The target is the KH-like domain of the GTPase Der from Chlamydia trachomatis serovar L2b.

Target sequence: TKLSTSLVNKVLASAMQRHHPQVINGKRLRIYYAIHKTTTPFTFLLFINSNSLLTKPYELYLKNTLKAAFNLYRVPFDLEYKAKP

Starting minibinder sequence: SEAMRRAKRMAARAMRMLRNGEGDIDPKEALLFRQYARLVDAFERSTDPAERRELADAIEQLYDFVQDAIDAAKERERRRRARGLPPPAANQ

Predicted complex (target, then binder):
């Protein structure tokens, strides 16, 4: 199923409102924008403030949110990241 | 606005680089360039104030990423040329 970039960003924004990432060194993970890159495998490229603010538990939370929102439980997919310069 | 005029110039620069093979642009950068240009185009075509605000926010948040990607692609090209290596296939 084709995914809208607008809907992906809305889902992620809602997820972050419901469960904020932890504070690390005075900062929290921020996702500025996400692009649905491909469908084989499904790949989301996330533009974030810093790789050091991404934790494994929070990444799992984001993945589970996307799986639930887009019914991707049986579909392999990847998250890729680009940190702000 | 001045911010939007800068964004339009940035989008035009990014798309010119893709079209002309300027810079050694990697796949993530190419994806970013195309999406940024789509956002700017969508903003210019939209008449809905709420939609325009959302698009403007996305454009603002991606500006530094696009600028960095342009600079990085140009730096990779510069280093490749300094070694005498041929340009990417897009220049053929």

Every structure and binding outcome described here is computed rather than measured.

The first round assesses L39Y, in helix 2 of the binder, and the variant is predicted to fall far short of the starting design. Leu39 rests against target Tyr33, whereas with tyrosine the binder cannot be placed reliably on the target. The larger ring may not fit there, and the starting design remains the parent sequence.

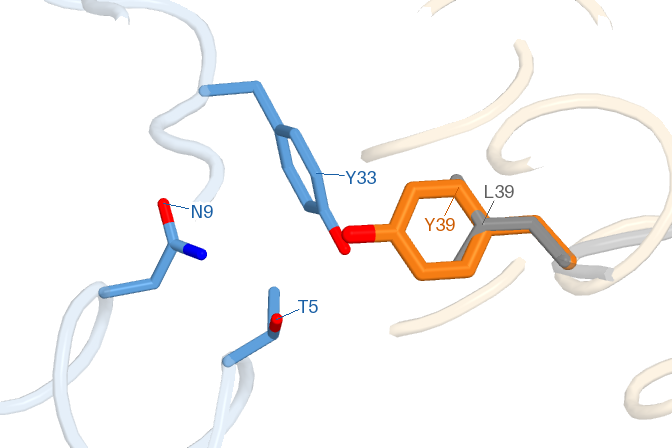
L39Y laid onto the earlier design's pose, with the old side chain in gray, the new one in orange and target Thr5, Asn9 and Tyr33 in blue. Throughout, dashed lines are the polar contacts of just the one model drawn; the text follows the consensus of the predictions, so the two can differ.

According to the model, Q35E in helix 2 probably boosts affinity greatly, and the variant becomes the parent sequence. Both glutamine and glutamate hydrogen-bond to target Tyr33 and lie against Tyr33 and Ile35, so the contacts alone do not explain the gain. One possibility is that a charged carboxylate accepts a stronger hydrogen bond from the tyrosine hydroxyl than a neutral amide does.

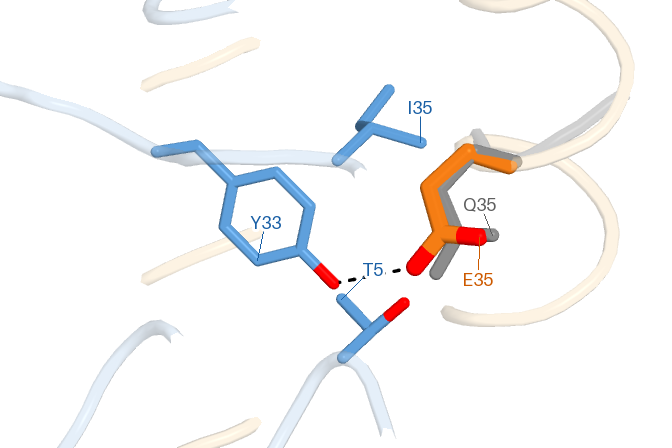
Q35E beside target Thr5, Tyr33 and Ile35.

The predicted outlook for Y36F, also in helix 2, is neutral, and the replacement is not kept. Neither ring makes lasting contact with the target, which suggests that the hydroxyl has no role at the interface.

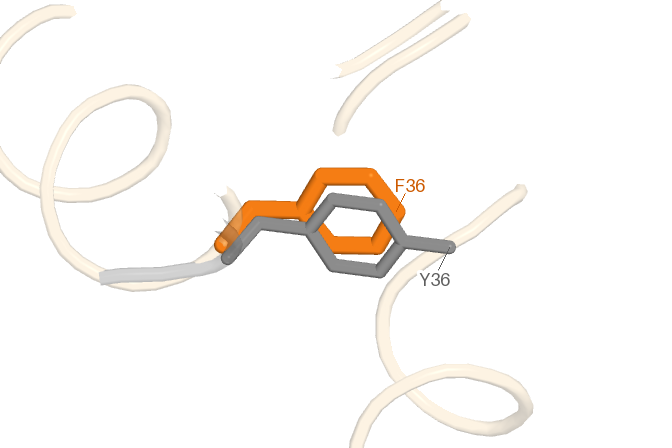
Y36F, with no target residue near enough to be drawn.

With the parent sequence as the baseline, L31W in helix 2 lowers predicted affinity and is set aside. Leucine sits against target Ile35 and Lys37, while tryptophan keeps Lys37 but exchanges Ile35 for Thr38. The bulky indole seems unable to settle against the nonpolar strand residue that leucine reaches.

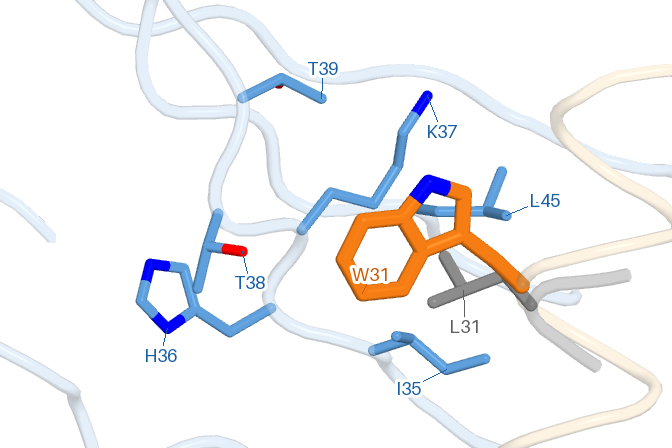
L31W among target Ile35, Lys37, Thr38 and Leu45.

When P27S in helix 2 is assessed, the binder is predicted to perform like the parent sequence, which is retained. Proline has no persistent target contact and serine only grazes target Lys37, consistent with a peripheral position.

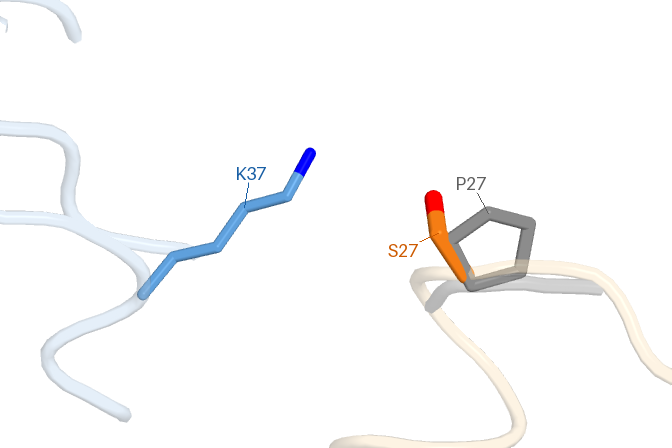
P27S near target Lys37.

In the model, D64F in helix 3 probably leaves affinity unaltered, and it is not adopted. Asp64 forms a salt bridge with target Lys84 in the starting design, but in the parent sequence it merely brushes Lys84 and Pro85. Phenylalanine only skims Pro85, so the ring apparently finds little surface to bury on this target loop.

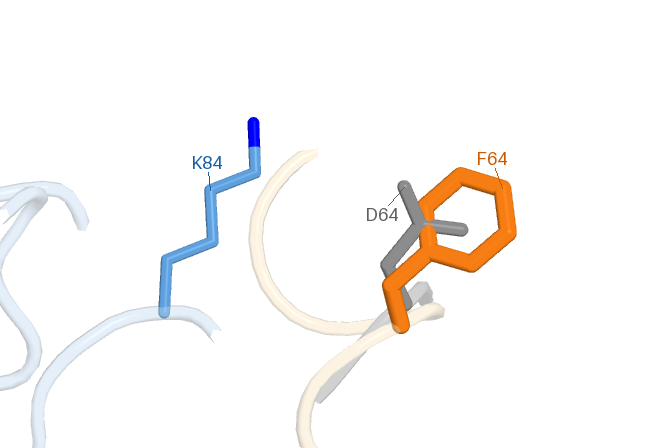
D64F near target Lys84.

For E35N the computed outlook is strongly negative, and Glu35 stays. Asparagine still meets target Ile35 but loses both the hydrogen bond and the packing with Tyr33, plausibly because it is one methylene shorter and uncharged. A new salt bridge between binder Lys28 and target Glu80 does not compensate.

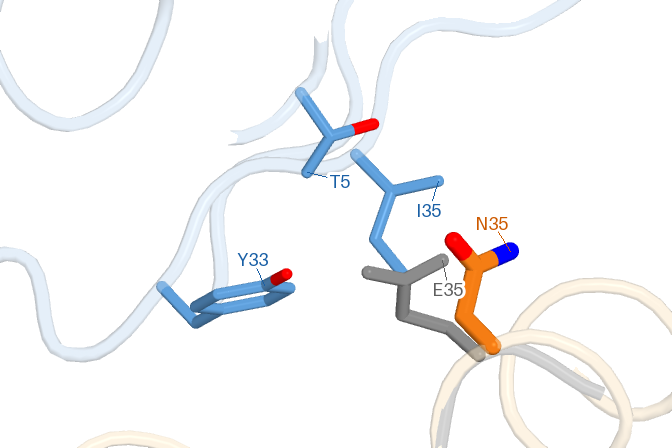
E35N with target Thr5, Tyr33 and Ile35.

Relative to the parent sequence, L39G keeps predicted affinity at baseline and is not carried forward. Glycine gives up the contact with target Tyr33, and binder Ala58, Leu62 and Phe65 lose contact with target Tyr33, Phe47 and Pro85, respectively. Meanwhile, target Lys82 gains a salt bridge from binder Asp26 and packing from Lys28 and Glu29, which may offset the losses. Position 39 thus appears to tolerate a missing side chain better than a large aromatic one.

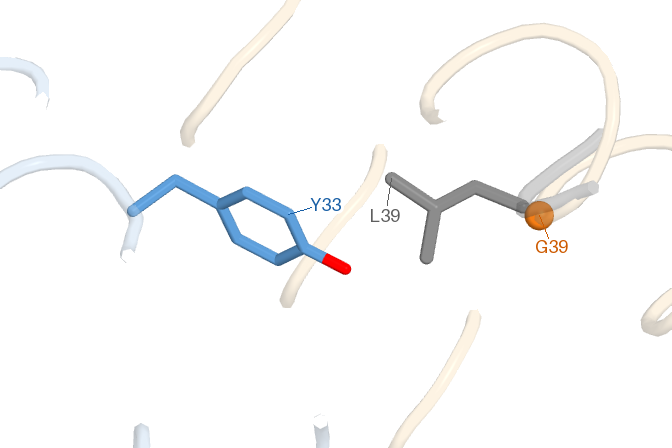
L39G beside target Tyr33.

On assessment of Q61R, in helix 3, the binder is predicted to outperform the parent sequence and takes its place. Glutamine leans on target Tyr32, whereas arginine hydrogen-bonds to that residue's backbone. A long hydrogen-bond donor plausibly suits an available carbonyl on this strand. Other shifts may also matter: binder Asp26, Lys28 and Glu29 engage target Lys82, while binder Leu62 leaves target Phe47 and binder Phe65 leaves target Pro85.

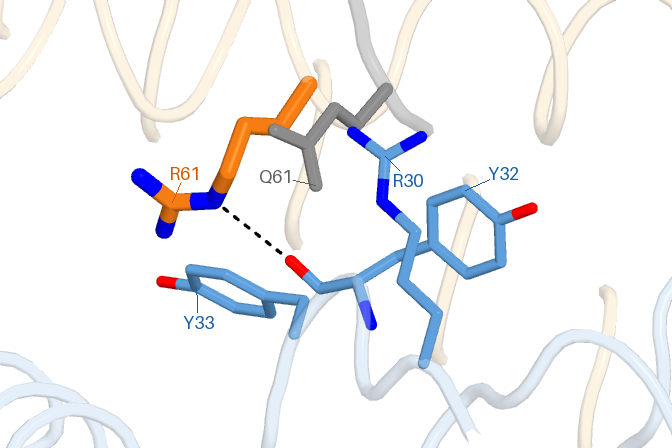
Q61R with target Arg30, Tyr32 and Tyr33.

The model suggests that L62I in helix 3 does not alter affinity, so leucine remains. Isoleucine preserves the contact with target Tyr33 and adds Tyr32, but binder Ala58 loses its own contact with Tyr33. The two isomers seem to offer comparable nonpolar packing overall.

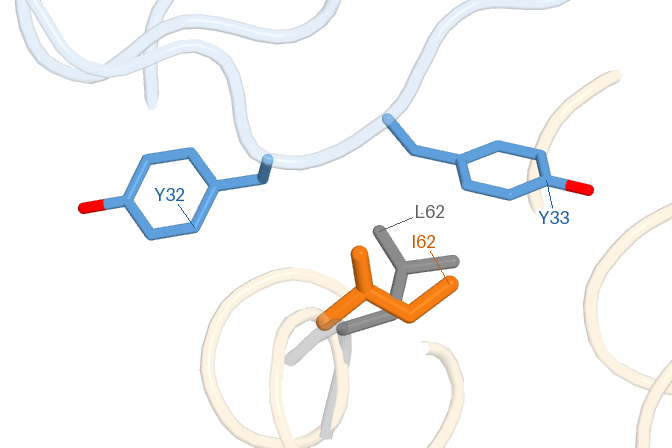
L62I against target Tyr32 and Tyr33.

The binding outlook for A56S, in helix 3, is computed to be neutral, and the parent sequence stands. Neither alanine nor serine contacts the target consistently, leaving the added hydroxyl without an evident partner there.

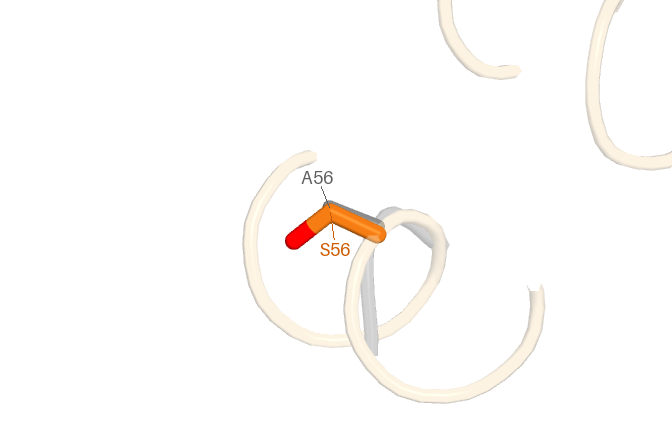
A56S, with no target residue close enough to show.

Compared with the parent sequence, E35K sharply lowers predicted affinity and is rejected. Lysine still lies along target Tyr33 but loses the hydrogen bond to it and the contact with Ile35. Binder Arg61 also loses its bond to the backbone of target Tyr32. Since lysine's ammonium group cannot accept a hydrogen bond, the variants at position 35 together point to a need for an acceptor with sufficient reach, preferably a negatively charged one.

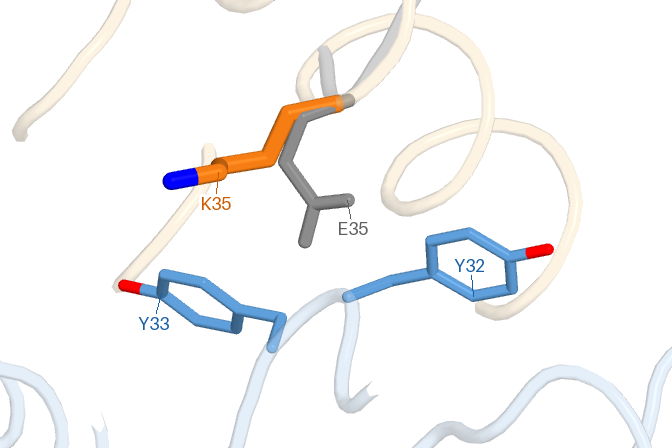
E35K near target Tyr32 and Tyr33, with the old binder laid onto the new pose.

With L31G, the binder is expected to underperform the parent sequence, and leucine is kept. In the parent sequence Leu31 packs against target Lys37, whereas glycine only brushes Ile35. Binder Asp26, Lys28 and Glu29 all disengage from target Lys82, and new contacts of binder Lys28, Arg61 and Leu62 with target Glu80, Tyr32 and Phe47, respectively, do not make up the difference. Glycine may both leave a gap and make the helix more flexible.

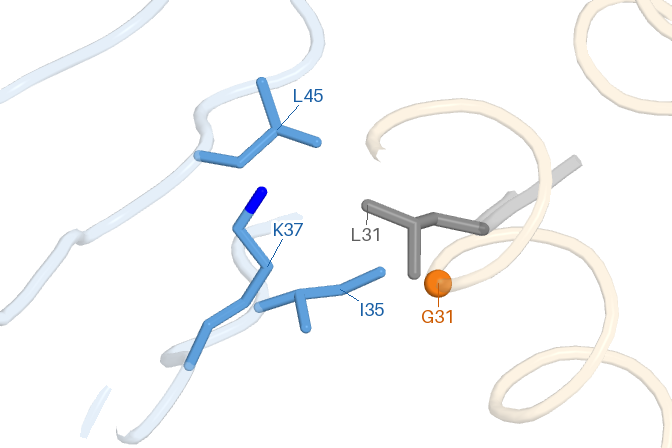
L31G with target Ile35, Lys37 and Leu45.

As modelled, F65P in helix 3 probably lowers affinity, and it is discarded. Phenylalanine spans target Tyr32, Phe47, Lys82, Ala83 and Lys84, of which proline retains only Tyr32. The loss of this broad packing is a likely cause, although proline, lacking a backbone amide hydrogen, could also distort the helix.

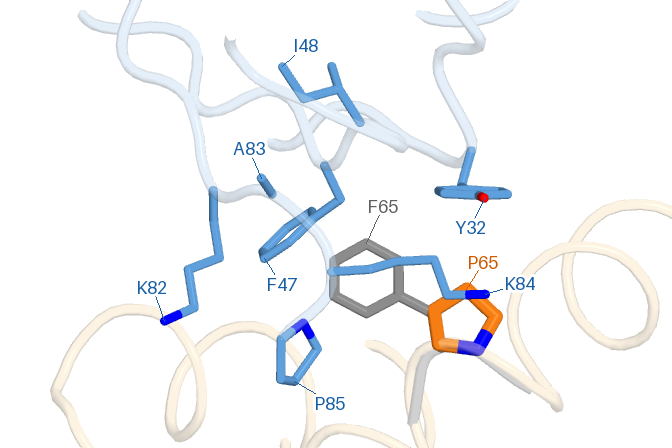
F65P among target Tyr32, Phe47, Lys82, Ala83 and Lys84.

The predicted outlook for A69T, in helix 3, is positive, and the variant becomes the parent sequence. Alanine and threonine both make only glancing contact with target Pro85, so the local contacts do not account for the gain. Binder Lys28 newly packs against target Glu80, but a link to this distant replacement is uncertain.

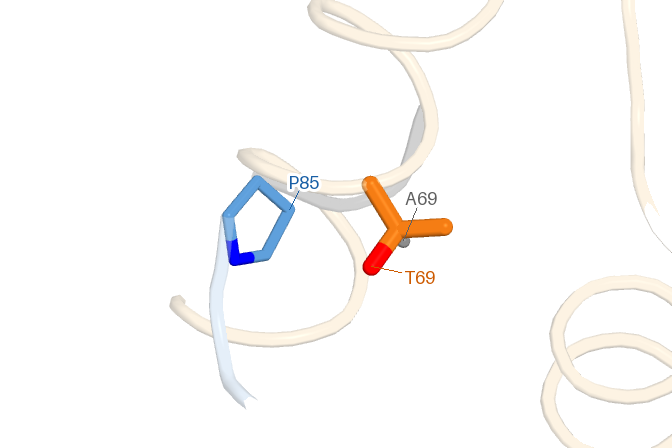
A69T near target Pro85.

Against this parent sequence, K28D in helix 2 holds predicted affinity at baseline and is not kept. Lysine lies across target Leu45, Glu80 and Lys82 and hydrogen-bonds to the backbone of Tyr81. Aspartate keeps Leu45 and forms a salt bridge with target Lys37, but sits near the like charge of Glu80, while binder Leu31 loses target Ile35 and Leu45. The new ion pair may roughly balance these costs.

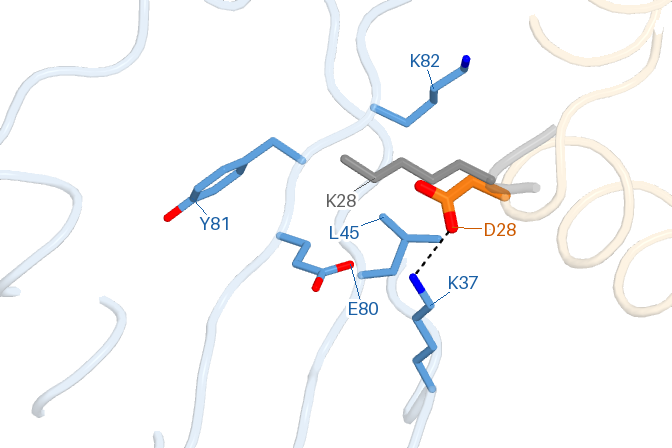
K28D among target Lys37, Leu45, Glu80, Tyr81 and Lys82.

Assessed with L31E, the binder is predicted to match the parent sequence, which stays in place. Leucine here contacts target Ile35, Lys37 and Leu45, while glutamate only skims Ile35 and Leu45. The contacts do not explain why this loss is tolerated. Taken with tryptophan and glycine, the result suggests that a medium-sized, helix-compatible side chain matters more than hydrophobicity itself.

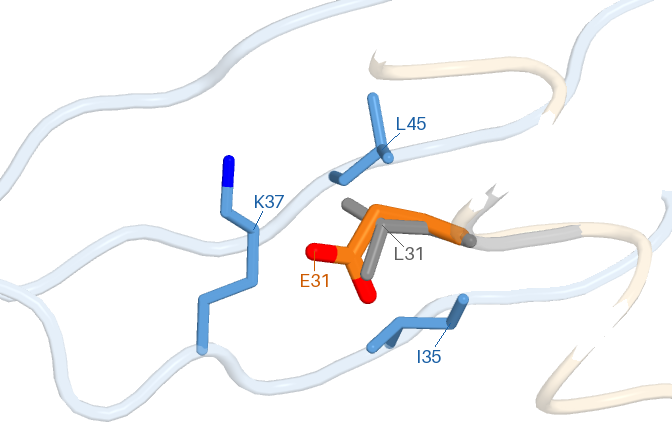
L31E beside target Ile35, Lys37 and Leu45.

The model indicates that E54Y in helix 3 probably leaves affinity unchanged, and glutamate is retained. Glu54 hydrogen-bonds to Ser6 and forms a salt bridge with Lys10, both in a target helix, whereas tyrosine simply rests on Ser6. The ring's packing may substitute for polar interactions that, in competition with water, contribute little.

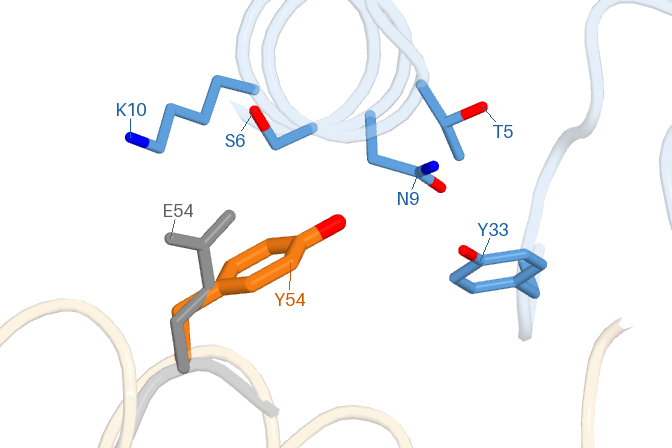
E54Y with target Thr5, Ser6, Asn9, Lys10 and Tyr33.

The best design of the series is Q35E/Q61R/A69T. It is predicted to bind far better than the starting design, and its interface is modelled with confidence.

Final sequence: SEAMRRAKRMAARAMRMLRNGEGDIDPKEALLFREYARLVDAFERSTDPAERRELADAIERLYDFVQDTIDAAKERERRRRARGLPPPAANQ

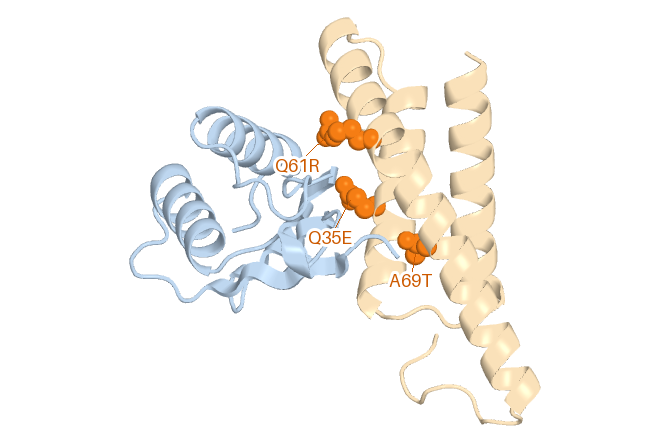
The whole final complex, with the target in pale blue, the binder in pale orange and the side chains that differ from the start as orange spheres.

The predictions favor a binder whose helices 2 and 3 cover the target's strands around Tyr32, Tyr33, Ile35 and Phe47. The clearest preference is for glutamate at binder position 35, hydrogen-bonded to target Tyr33. They also favor arginine at 61 to reach the backbone of target Tyr32, phenylalanine at 65 for broad packing, a medium-sized residue such as leucine at 31 and, for reasons the contacts leave open, threonine at 69. Around this core, binder Leu32 covers target Phe47, binder Asp26 and Glu29 pair with target Lys82, and binder Asp68 pairs with target Lys84, although no round tests these binder positions. The replacements tried at 27, 28, 36, 54, 56, 62 and 64 make little predicted difference. The predictions argue against asparagine or lysine at 35, tyrosine at 39, tryptophan or glycine at 31, and proline at 65.